Scientist: The surface this nanobody covers on the ATP synthase epsilon chain is mostly beta strand, with an adjoining loop that carries a glutamate.

The target is: MAESSEHALDVEIVAADHFVWSGAASLVKAKTSDGDIGIMPGHSPVLAILAAGELSIVPLEGNRIEVSVDGGFFSVESNRVVIVADNANVVSGVTSAGTR

The starting binder is: QVQLVESGGGLVQAGGSLRLSCAASGSTSSIKVMGWYRQAPGKQRELVAAISRRGLIVYADSVKGRFTISRGNAKNTVYLQMNSLSVEDTAVYYCAAGDRRRGVNIYNPSGWAYWGQGTQVTVSS

Predicted complex (target, then binder):
Amino acid sequence: MAESSEHALDVEIVAADHFVWSGAASLVKAKTSDGDIGIMPGHSPVLAILAAGELSIVPLEGNRIEVSVDGGFFSVESNRVVIVADNANVVSGVTSAGTR
Amino acid sequence: QVQLVESGGGLVQAGGSLRLSCAASGSTSSIKVMGWYRQAPGKQRELVAAISRRGLIVYADSVKGRFTISRGNAKNTVYLQMNSLSVEDTAVYYCAAGDRRRGVNIYNPSGWAYWGQGTQVTVSS
């Protein structure tokens, strides 16, 4: 069981061979081939197939963001979340803190 | 507060090389991604290259094989080695840095938290 001293996920989203988004997060929600999953710091290792759809990321600061993906996979280990898709598009992003 | 200071720009003949530097100072502990954008006259600001502390690197297609981004031994410094320059590379080059707590949207200029004032690169034929 992996343990981390950080109270945050370290998230990287890669489309094909280009990384698209990087940051710390308290929560990642995704649709997988086996159903929806929510990842929080301390989560056990996971390797899963992403279903097409939207995943959401709650950054440590700013509003939740949504990323449209066309499928792919993600992995979680030691609070590292790597999401790999052929196409990924940030539909809402961090611009300034406190915006609702 | 984070300040980014670019250096190394200038005038160079086509086929030549330049090396850009960017140093981040201030409250830099949350900076894990840094990169370079450029803006030519009459064009939109575009990504040139970005590097994460974990070693993820991305380049624009137009610079692959000619430009190299790297991190310096002093934390929060990045370099852009630009080789085989052509007139199409003429632009103001901007250093950018993400804030880990907010995240960075790599390909969207508005997705980066901090920007330098820019350094001019001019390639003459």
């Amino acid at each position: 069981m992996a343990e981390s001293s950080e109270h945050a996920l370290d998230v990287e989203i890669v489309a094909a061979d280009h990384f698209v988004w990087s940051g710390a997060a308290s929560l990642v929600k995704a649709k997988t081939s086996d159903g929806d999953i929510g990842i929080m710091p301390g989560h056990s290792p996971v390797l899963a197939i992403l279903a097409a759809g939207e995943l959401s990321i709650v950054p440590l600061e700013g509003n939740r963001i949504e990323v449209s993906v066309d499928g792919g996979f993600f992995s979680v280990e030691s609070n590292r979340v790597v999401i790999v898709a052929d196409n990924a598009n940030v539909v809402s992003g961090v611009t300034s803190a406190g915006t609702r | 507060q984070v300040q980014l200071v670019e250096s190394g720009g200038g005038l160079v003949q086509a086929g030549g090389s330049l090396r850009l530097s960017c140093a981040a100072s201030g409250s830099t502990s949350s900076i894990k991604v840094m990169g370079w954008y450029r803006q030519a006259p009459g064009k939109q600001r575009e990504l040139v290259a970005a590097i994460s502390r974990r070693g993820l690197i991305v380049y624009a297609d137009s610079v692959k094989g000619r430009f190299t981004i790297s991190r310096g031994n002093a934390k929060n410094t990045v370099y852009l080695q630009m080789n085989s320059l052509s007139v199409e590379d003429t632009a103001v080059y901007y250093c950018a840095a993400g804030d880990r707590r907010r995240g960075v949207n790599i390909y969207n200029p508005s997705g980066w938290a901090y920007w330098g004032q820019g350094t001019q690169v001019t390639v003459s034929s």

Numbering is sequential along each chain, not by an antibody scheme. How do the two meet?

Colleague: Every structure and binding outcome here is computed, not measured. The binder's CDR3 makes backbone hydrogen bonds with target Val20, Ser22, Ala24, Leu60 and Glu61, while all three CDRs touch target Phe19. Each variant is built on the running best and compared with it.

Scientist: Does binding survive Gly103His + Asn105Val + Tyr107Phe intact?

Colleague: No, it is predicted to weaken sharply. In CDR3, Gly103 grazes target Trp21 through Gly23, Asn105 rests on target Val90, and Tyr107 on target His18. The variant adds bulk, removes two polar groups and has no reliable pose, so blame can't be assigned.

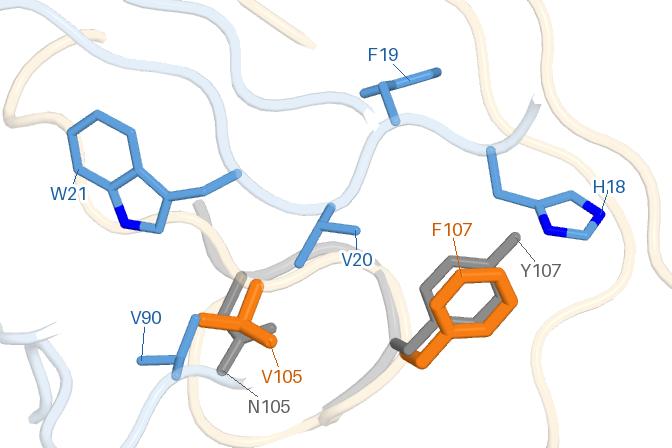
Tyr107Phe and Asn105Val are overlaid on the earlier pose near target His18 and Val90, with old side chains gray, new ones orange and target residues blue. Throughout, dashed lines are the polar contacts of just the one model drawn; the text counts only contacts that most of the models share.

Scientist: Would Arg54Tyr + Arg101Lys + Gly103Tyr help or hurt?

Colleague: Hurt badly, in the prediction. Arg54 in CDR2 forms a salt bridge with target Asp10, and Arg101 in CDR3 with target Glu61. Tyrosine can't keep the first, and the shorter lysine may alter the second, but no dependable placement emerges to confirm either.

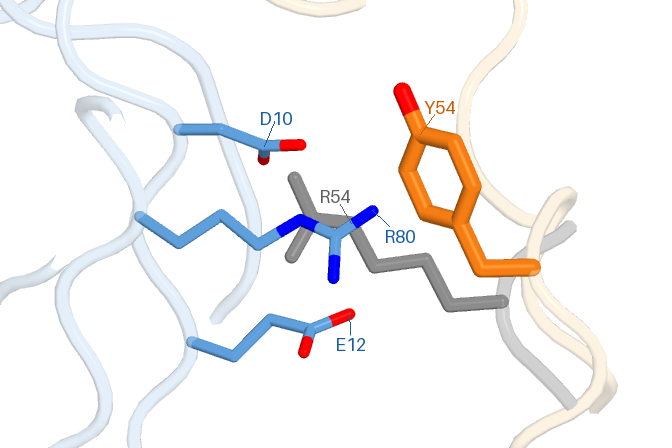
Arg54Tyr is overlaid on the earlier pose near target Asp10, Glu12 and Arg80.

Scientist: Will Ala50Ile + Arg54Gln + Gly103Met let the binder engage more strongly?

Colleague: No, predicted binding is far weaker, and the pose is uncertain. Ala50 in CDR2, which brushes target Phe19, grows larger, and glutamine removes the charge facing target Asp10. CDR3 may also need glycine's flexibility, though that swap isn't isolated.

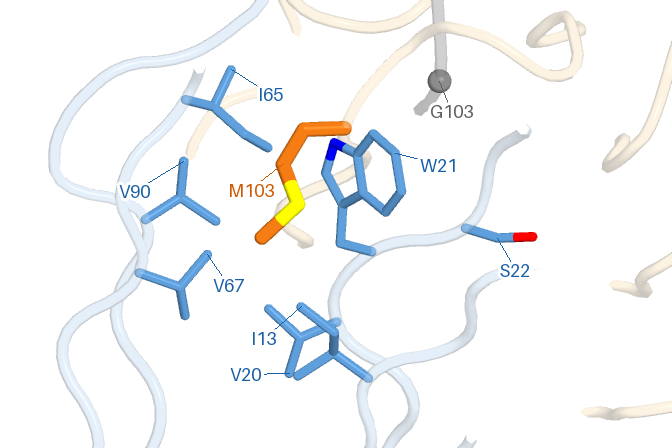
Gly103Met is overlaid on the earlier pose near target Trp21, Ser22 and Ile65.

Scientist: Does binding hold up with Arg101Trp alone?

Colleague: No, the modelled loss is large. Arg101 lies against target Leu60 and Glu61, bonding to their backbones and pairing with the glutamate's charge. Tryptophan leaves no trustworthy pose, perhaps because it combines lost charge with a bulky double ring.

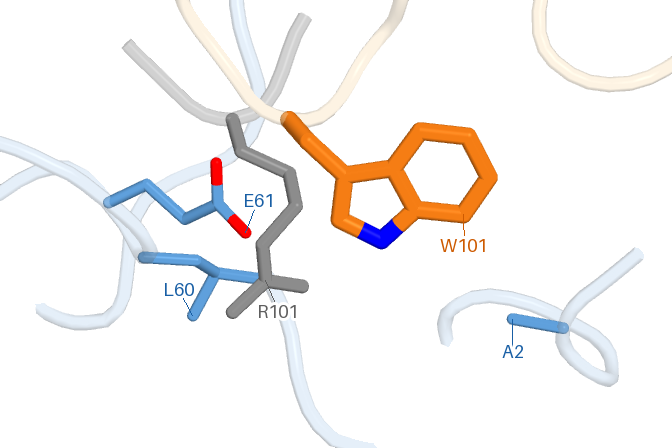
Arg101Trp is shown with target Leu60 and Glu61.

Scientist: Would Arg102Phe help or hurt?

Colleague: It is predicted to hurt greatly. This neighbouring CDR3 arginine also forms a salt bridge with target Glu61. With phenylalanine the binder can't be placed reliably, suggesting that this acidic loop prefers a positive partner to a neutral ring.

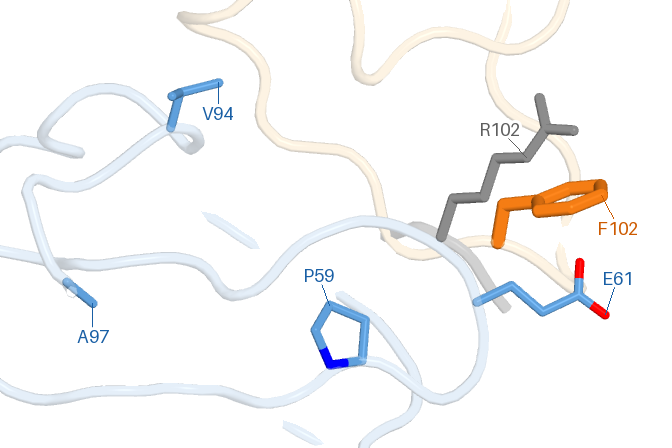
Arg102Phe is shown with target Pro59 and Glu61.

Scientist: Will Val104Gln strengthen the interaction?

Colleague: No, it is expected to weaken. Val104 in CDR3 sits against target Ser22, backbone bonded to backbone, while glutamine gives no settled pose. Valine favors an extended strand shape, which may support that pairing.

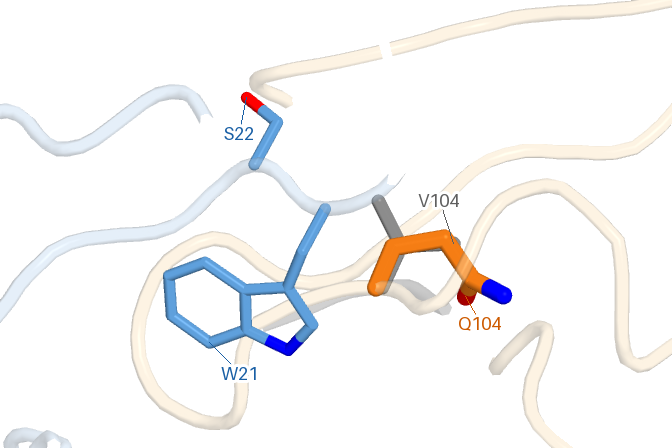
Val104Gln is shown with target Trp21 and Ser22.

Scientist: Does binding survive Lys32Asn + Leu56His?

Colleague: Yes, and it is predicted to improve, making this the running best. Lys32 in CDR1 has no steady contact, whereas asparagine hydrogen-bonds to target Ser22, including its backbone. In CDR2, His56 keeps leucine's contact with target Phe19 and adds a hydrogen bond to target Glu12, as does binder Ser52. Both new side chains find polar partners, so either could be responsible.

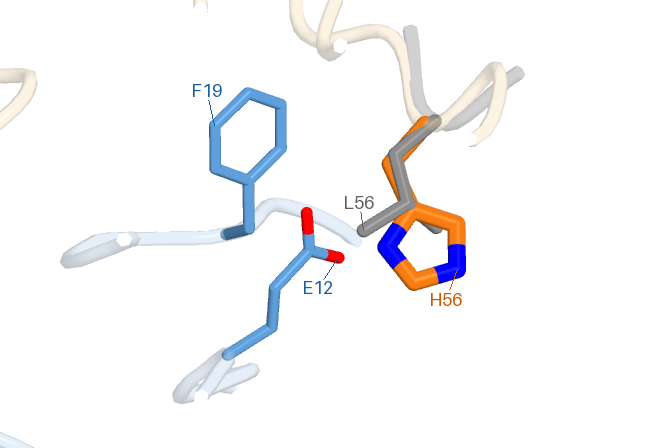
Leu56His is shown with target Glu12 and Phe19.

Scientist: Would Arg53Asn + Arg100Tyr help or hurt that design?

Colleague: Hurt severely, by the computed ranking. Arg53 in CDR2 pairs with target Glu3, while Arg100 in CDR3 pairs with target Glu6 and bonds to the backbone of target Ala24. Both charges go, but without a credible pose their loss can't be separated from the effect of tyrosine's ring.

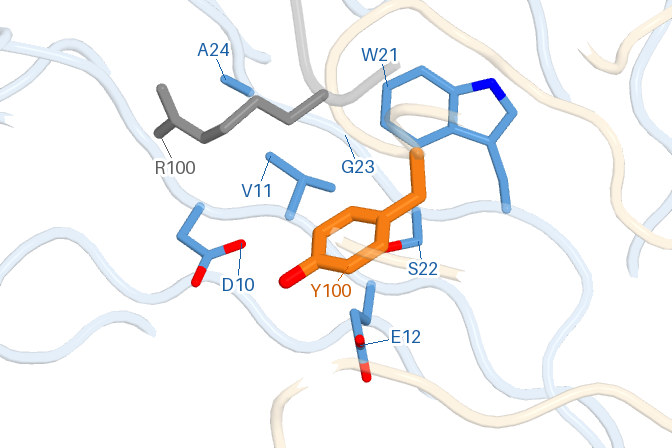
Arg100Tyr is overlaid on the earlier pose near target Gly23 and Ala24.

Scientist: Will Arg53Asn + Arg101Lys + Gly103Ser give a stronger hold?

Colleague: No, a far weaker one is predicted, with no clear placement. Asparagine gives up the salt bridge to target Glu3, and lysine may not reproduce Arg101's reach to target Glu6 and Glu61. Even serine could restrict the loop at 103, so there are three possible causes.

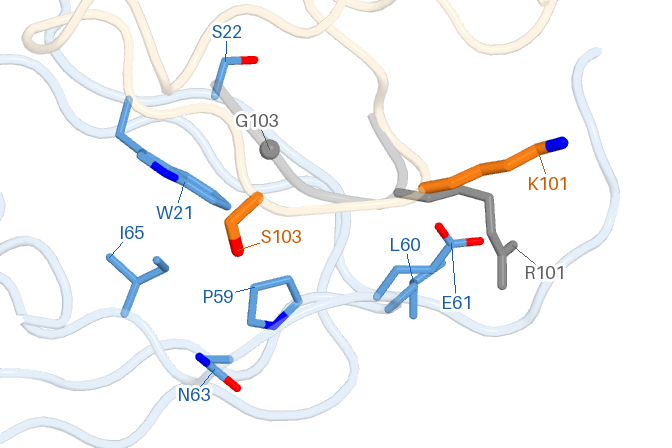
Arg101Lys and Gly103Ser are overlaid on the earlier pose near target Trp21, Leu60 and Glu61.

Scientist: Does binding withstand His56Arg + Val104Tyr + Asn108Leu?

Colleague: No, predicted binding falls steeply. This replaces the histidine bonded to target Glu12, the valine paired with target Ser22, and a CDR3 asparagine that skims target Ser92. The first two have more to lose, but the new pose is too uncertain to tell.

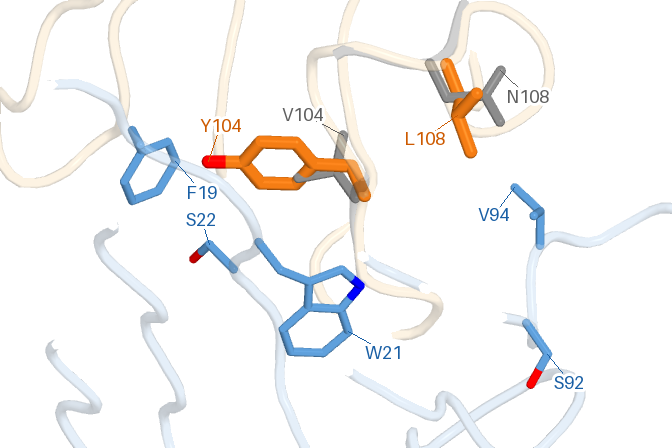
Val104Tyr and Asn108Leu are shown with target Trp21, Ser22 and Ser92.

Scientist: Would Ile57Thr help or hurt?

Colleague: Neither, really, in the prediction, so it isn't carried forward. Both side chains only graze the region around target Phe19 from CDR2. Elsewhere, binder Tyr107 gains a hydrogen bond to target His18 but leaves target Val20, and the salt bridges to target Glu6 disappear. Those changes may cancel or matter little.

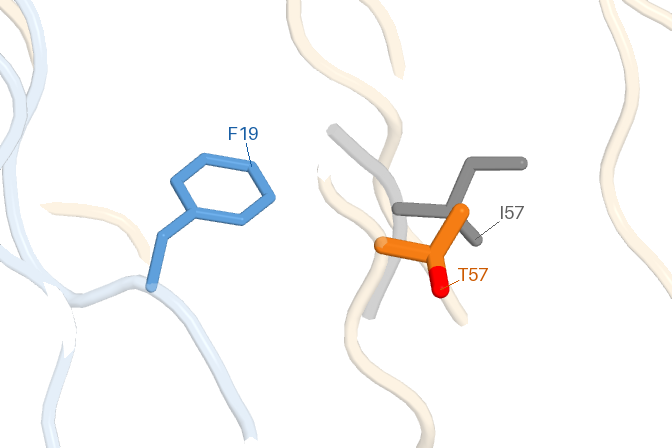
Ile57Thr is shown with target Phe19.

Scientist: Will Val58Ala let the binder engage more strongly?

Colleague: Yes, more strongly as modelled, and it becomes the running best. Alanine keeps this CDR2 position against target His18 and Phe19. Binder Ala50 now meets that phenylalanine too, although Val104 loses its packing against target Ser22. The smaller side chain may let CDR2 settle closer around the ring.

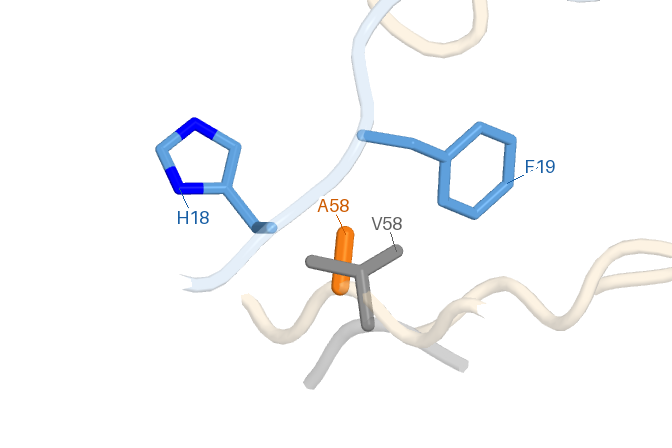
Val58Ala is shown with target His18 and Phe19.

Scientist: Does binding survive His56Ile + Ile106Leu intact?

Colleague: No, it is predicted to weaken. Leu106 in CDR3 preserves the contacts with target Phe19 and Val20. Ile56 still touches target Phe19 but can't hydrogen-bond to target Glu12, and binder Ala50 loses its contact. The missing polar bond is a plausible cause, though the swaps come together.

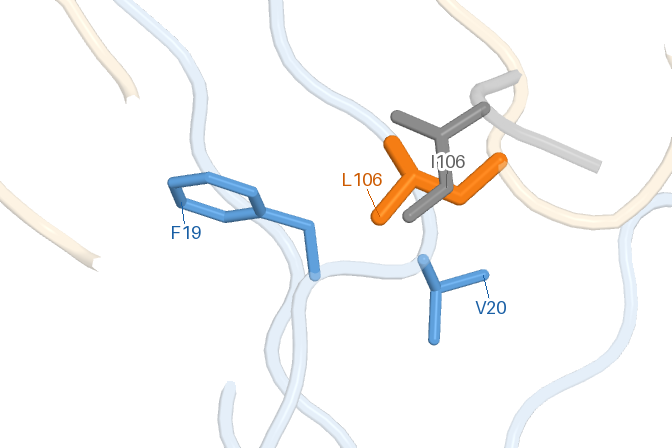
Ile106Leu is shown with target Phe19 and Val20.

Scientist: Would Asn105Trp + Ile106Val help or hurt?

Colleague: Hurt, according to the prediction. Asn105 touches target Val90, while tryptophan also spreads over target Val20, Trp21, Ile65 and Val67. Val106 keeps isoleucine's contacts, binder His56 gains packing against target Glu12, and Ala58 leaves target His18. The contacts don't readily explain the decline, and broader hydrophobic coverage evidently guarantees nothing.

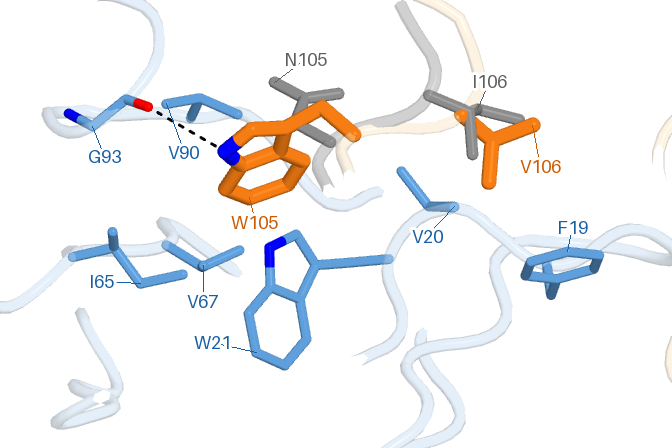
Asn105Trp and Ile106Val are shown with target Val20, Trp21, Ile65 and Val90.

Scientist: Will Ser52Thr + His56Leu + Arg101Phe tighten the interaction?

Colleague: No, it is expected to loosen. Both CDR2 positions stay against target Phe19 but lose their hydrogen bonds to target Glu12. Phe101 keeps the backbone bonds to target Leu60 and Glu61, without the salt bridge. Two target glutamates thus lose partners, and either loss could matter.

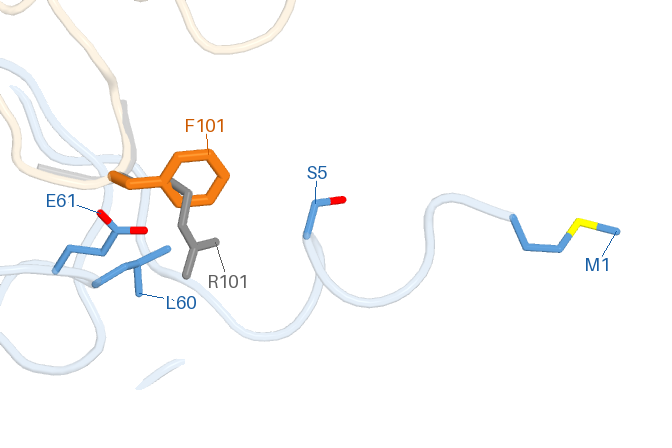
Arg101Phe is shown with target Leu60 and Glu61.

Scientist: Does binding hold up with Ala58Tyr + Arg101Phe + Tyr107Arg?

Colleague: No, modelled binding weakens. Tyr58 touches target His18 but no longer Phe19, and Phe101 again lacks the salt bridge. Arg107 trades packing against target His18 and Val20 for a hydrogen bond to that histidine, which apparently doesn't offset the combined losses.

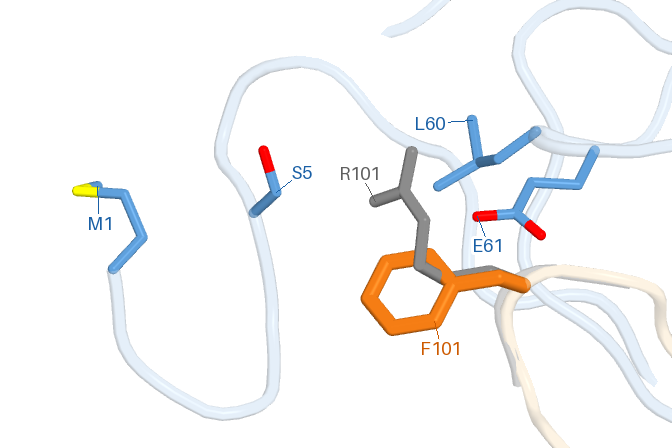
Arg101Phe is shown with target Met1, Ser5, Leu60 and Glu61.

Scientist: Would Ala50Trp + Arg100Glu + Ile106Val help or hurt?

Colleague: Help, in the prediction, so this becomes the running best. The pose shifts: Trp50 lies against target Val20, where alanine met target Phe19. Glu100 keeps the backbone bond to target Ala24 and adds packing there, suggesting that positive charge is dispensable at this position. Val106 stays paired with target Val20, and Val104 regains its packing against target Ser22. Binder Val33, Ser52 and Val106 all leave target Phe19, and Ser52 loses its bond to target Glu12. No single swap can take the credit.

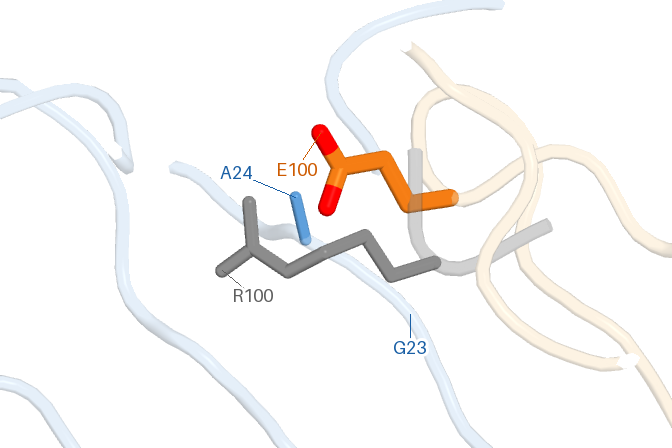
Arg100Glu is shown with target Gly23 and Ala24.

Scientist: Which design is best overall?

Colleague: The one carrying Lys32Asn + Ala50Trp + Leu56His + Val58Ala + Arg100Glu + Ile106Val. It is predicted to bind far better than the start, with a confidently modelled interface.

Its sequence is: QVQLVESGGGLVQAGGSLRLSCAASGSTSSINVMGWYRQAPGKQRELVAWISRRGHIAYADSVKGRFTISRGNAKNTVYLQMNSLSVEDTAVYYCAAGDERRGVNVYNPSGWAYWGQGTQVTVSS

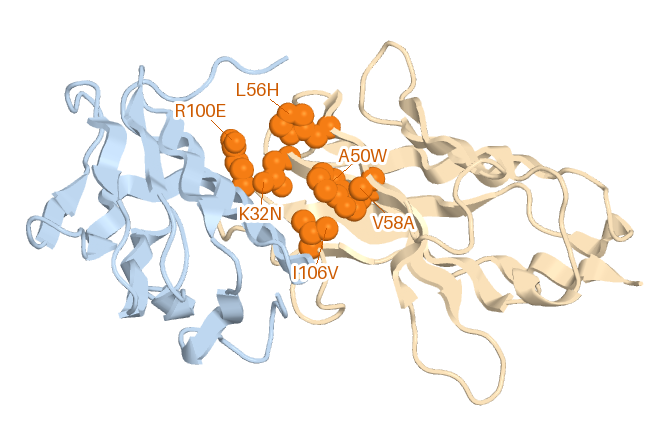
The whole final complex shows the target pale blue and the binder pale orange, with side chains that differ from the start as orange spheres.

Scientist: So what does this target want from a binder?

Colleague: The predictions favor a CDR3 that pairs backbone to backbone with the target strand: Val106 with target Val20, Val104 with target Ser22, and Glu100 with target Ala24. They favor arginines at binder 101 and 102 beside target Glu61, and retain Tyr107 against target His18 and Phe19.

Around that core, they favor polar partners: Asn32 for target Ser22, His56 for target Glu12, and Arg54 for target Asp10. Small alanine suits binder position 58, and Trp50 fits against target Val20, at least alongside its companion swaps.

They disfavor aromatic replacements for binder Arg101 or Arg102, and glutamine at 104. Replacing Gly103 or putting a hydrophobic residue at 56 also looks unfavorable, though that evidence comes only from combined swaps.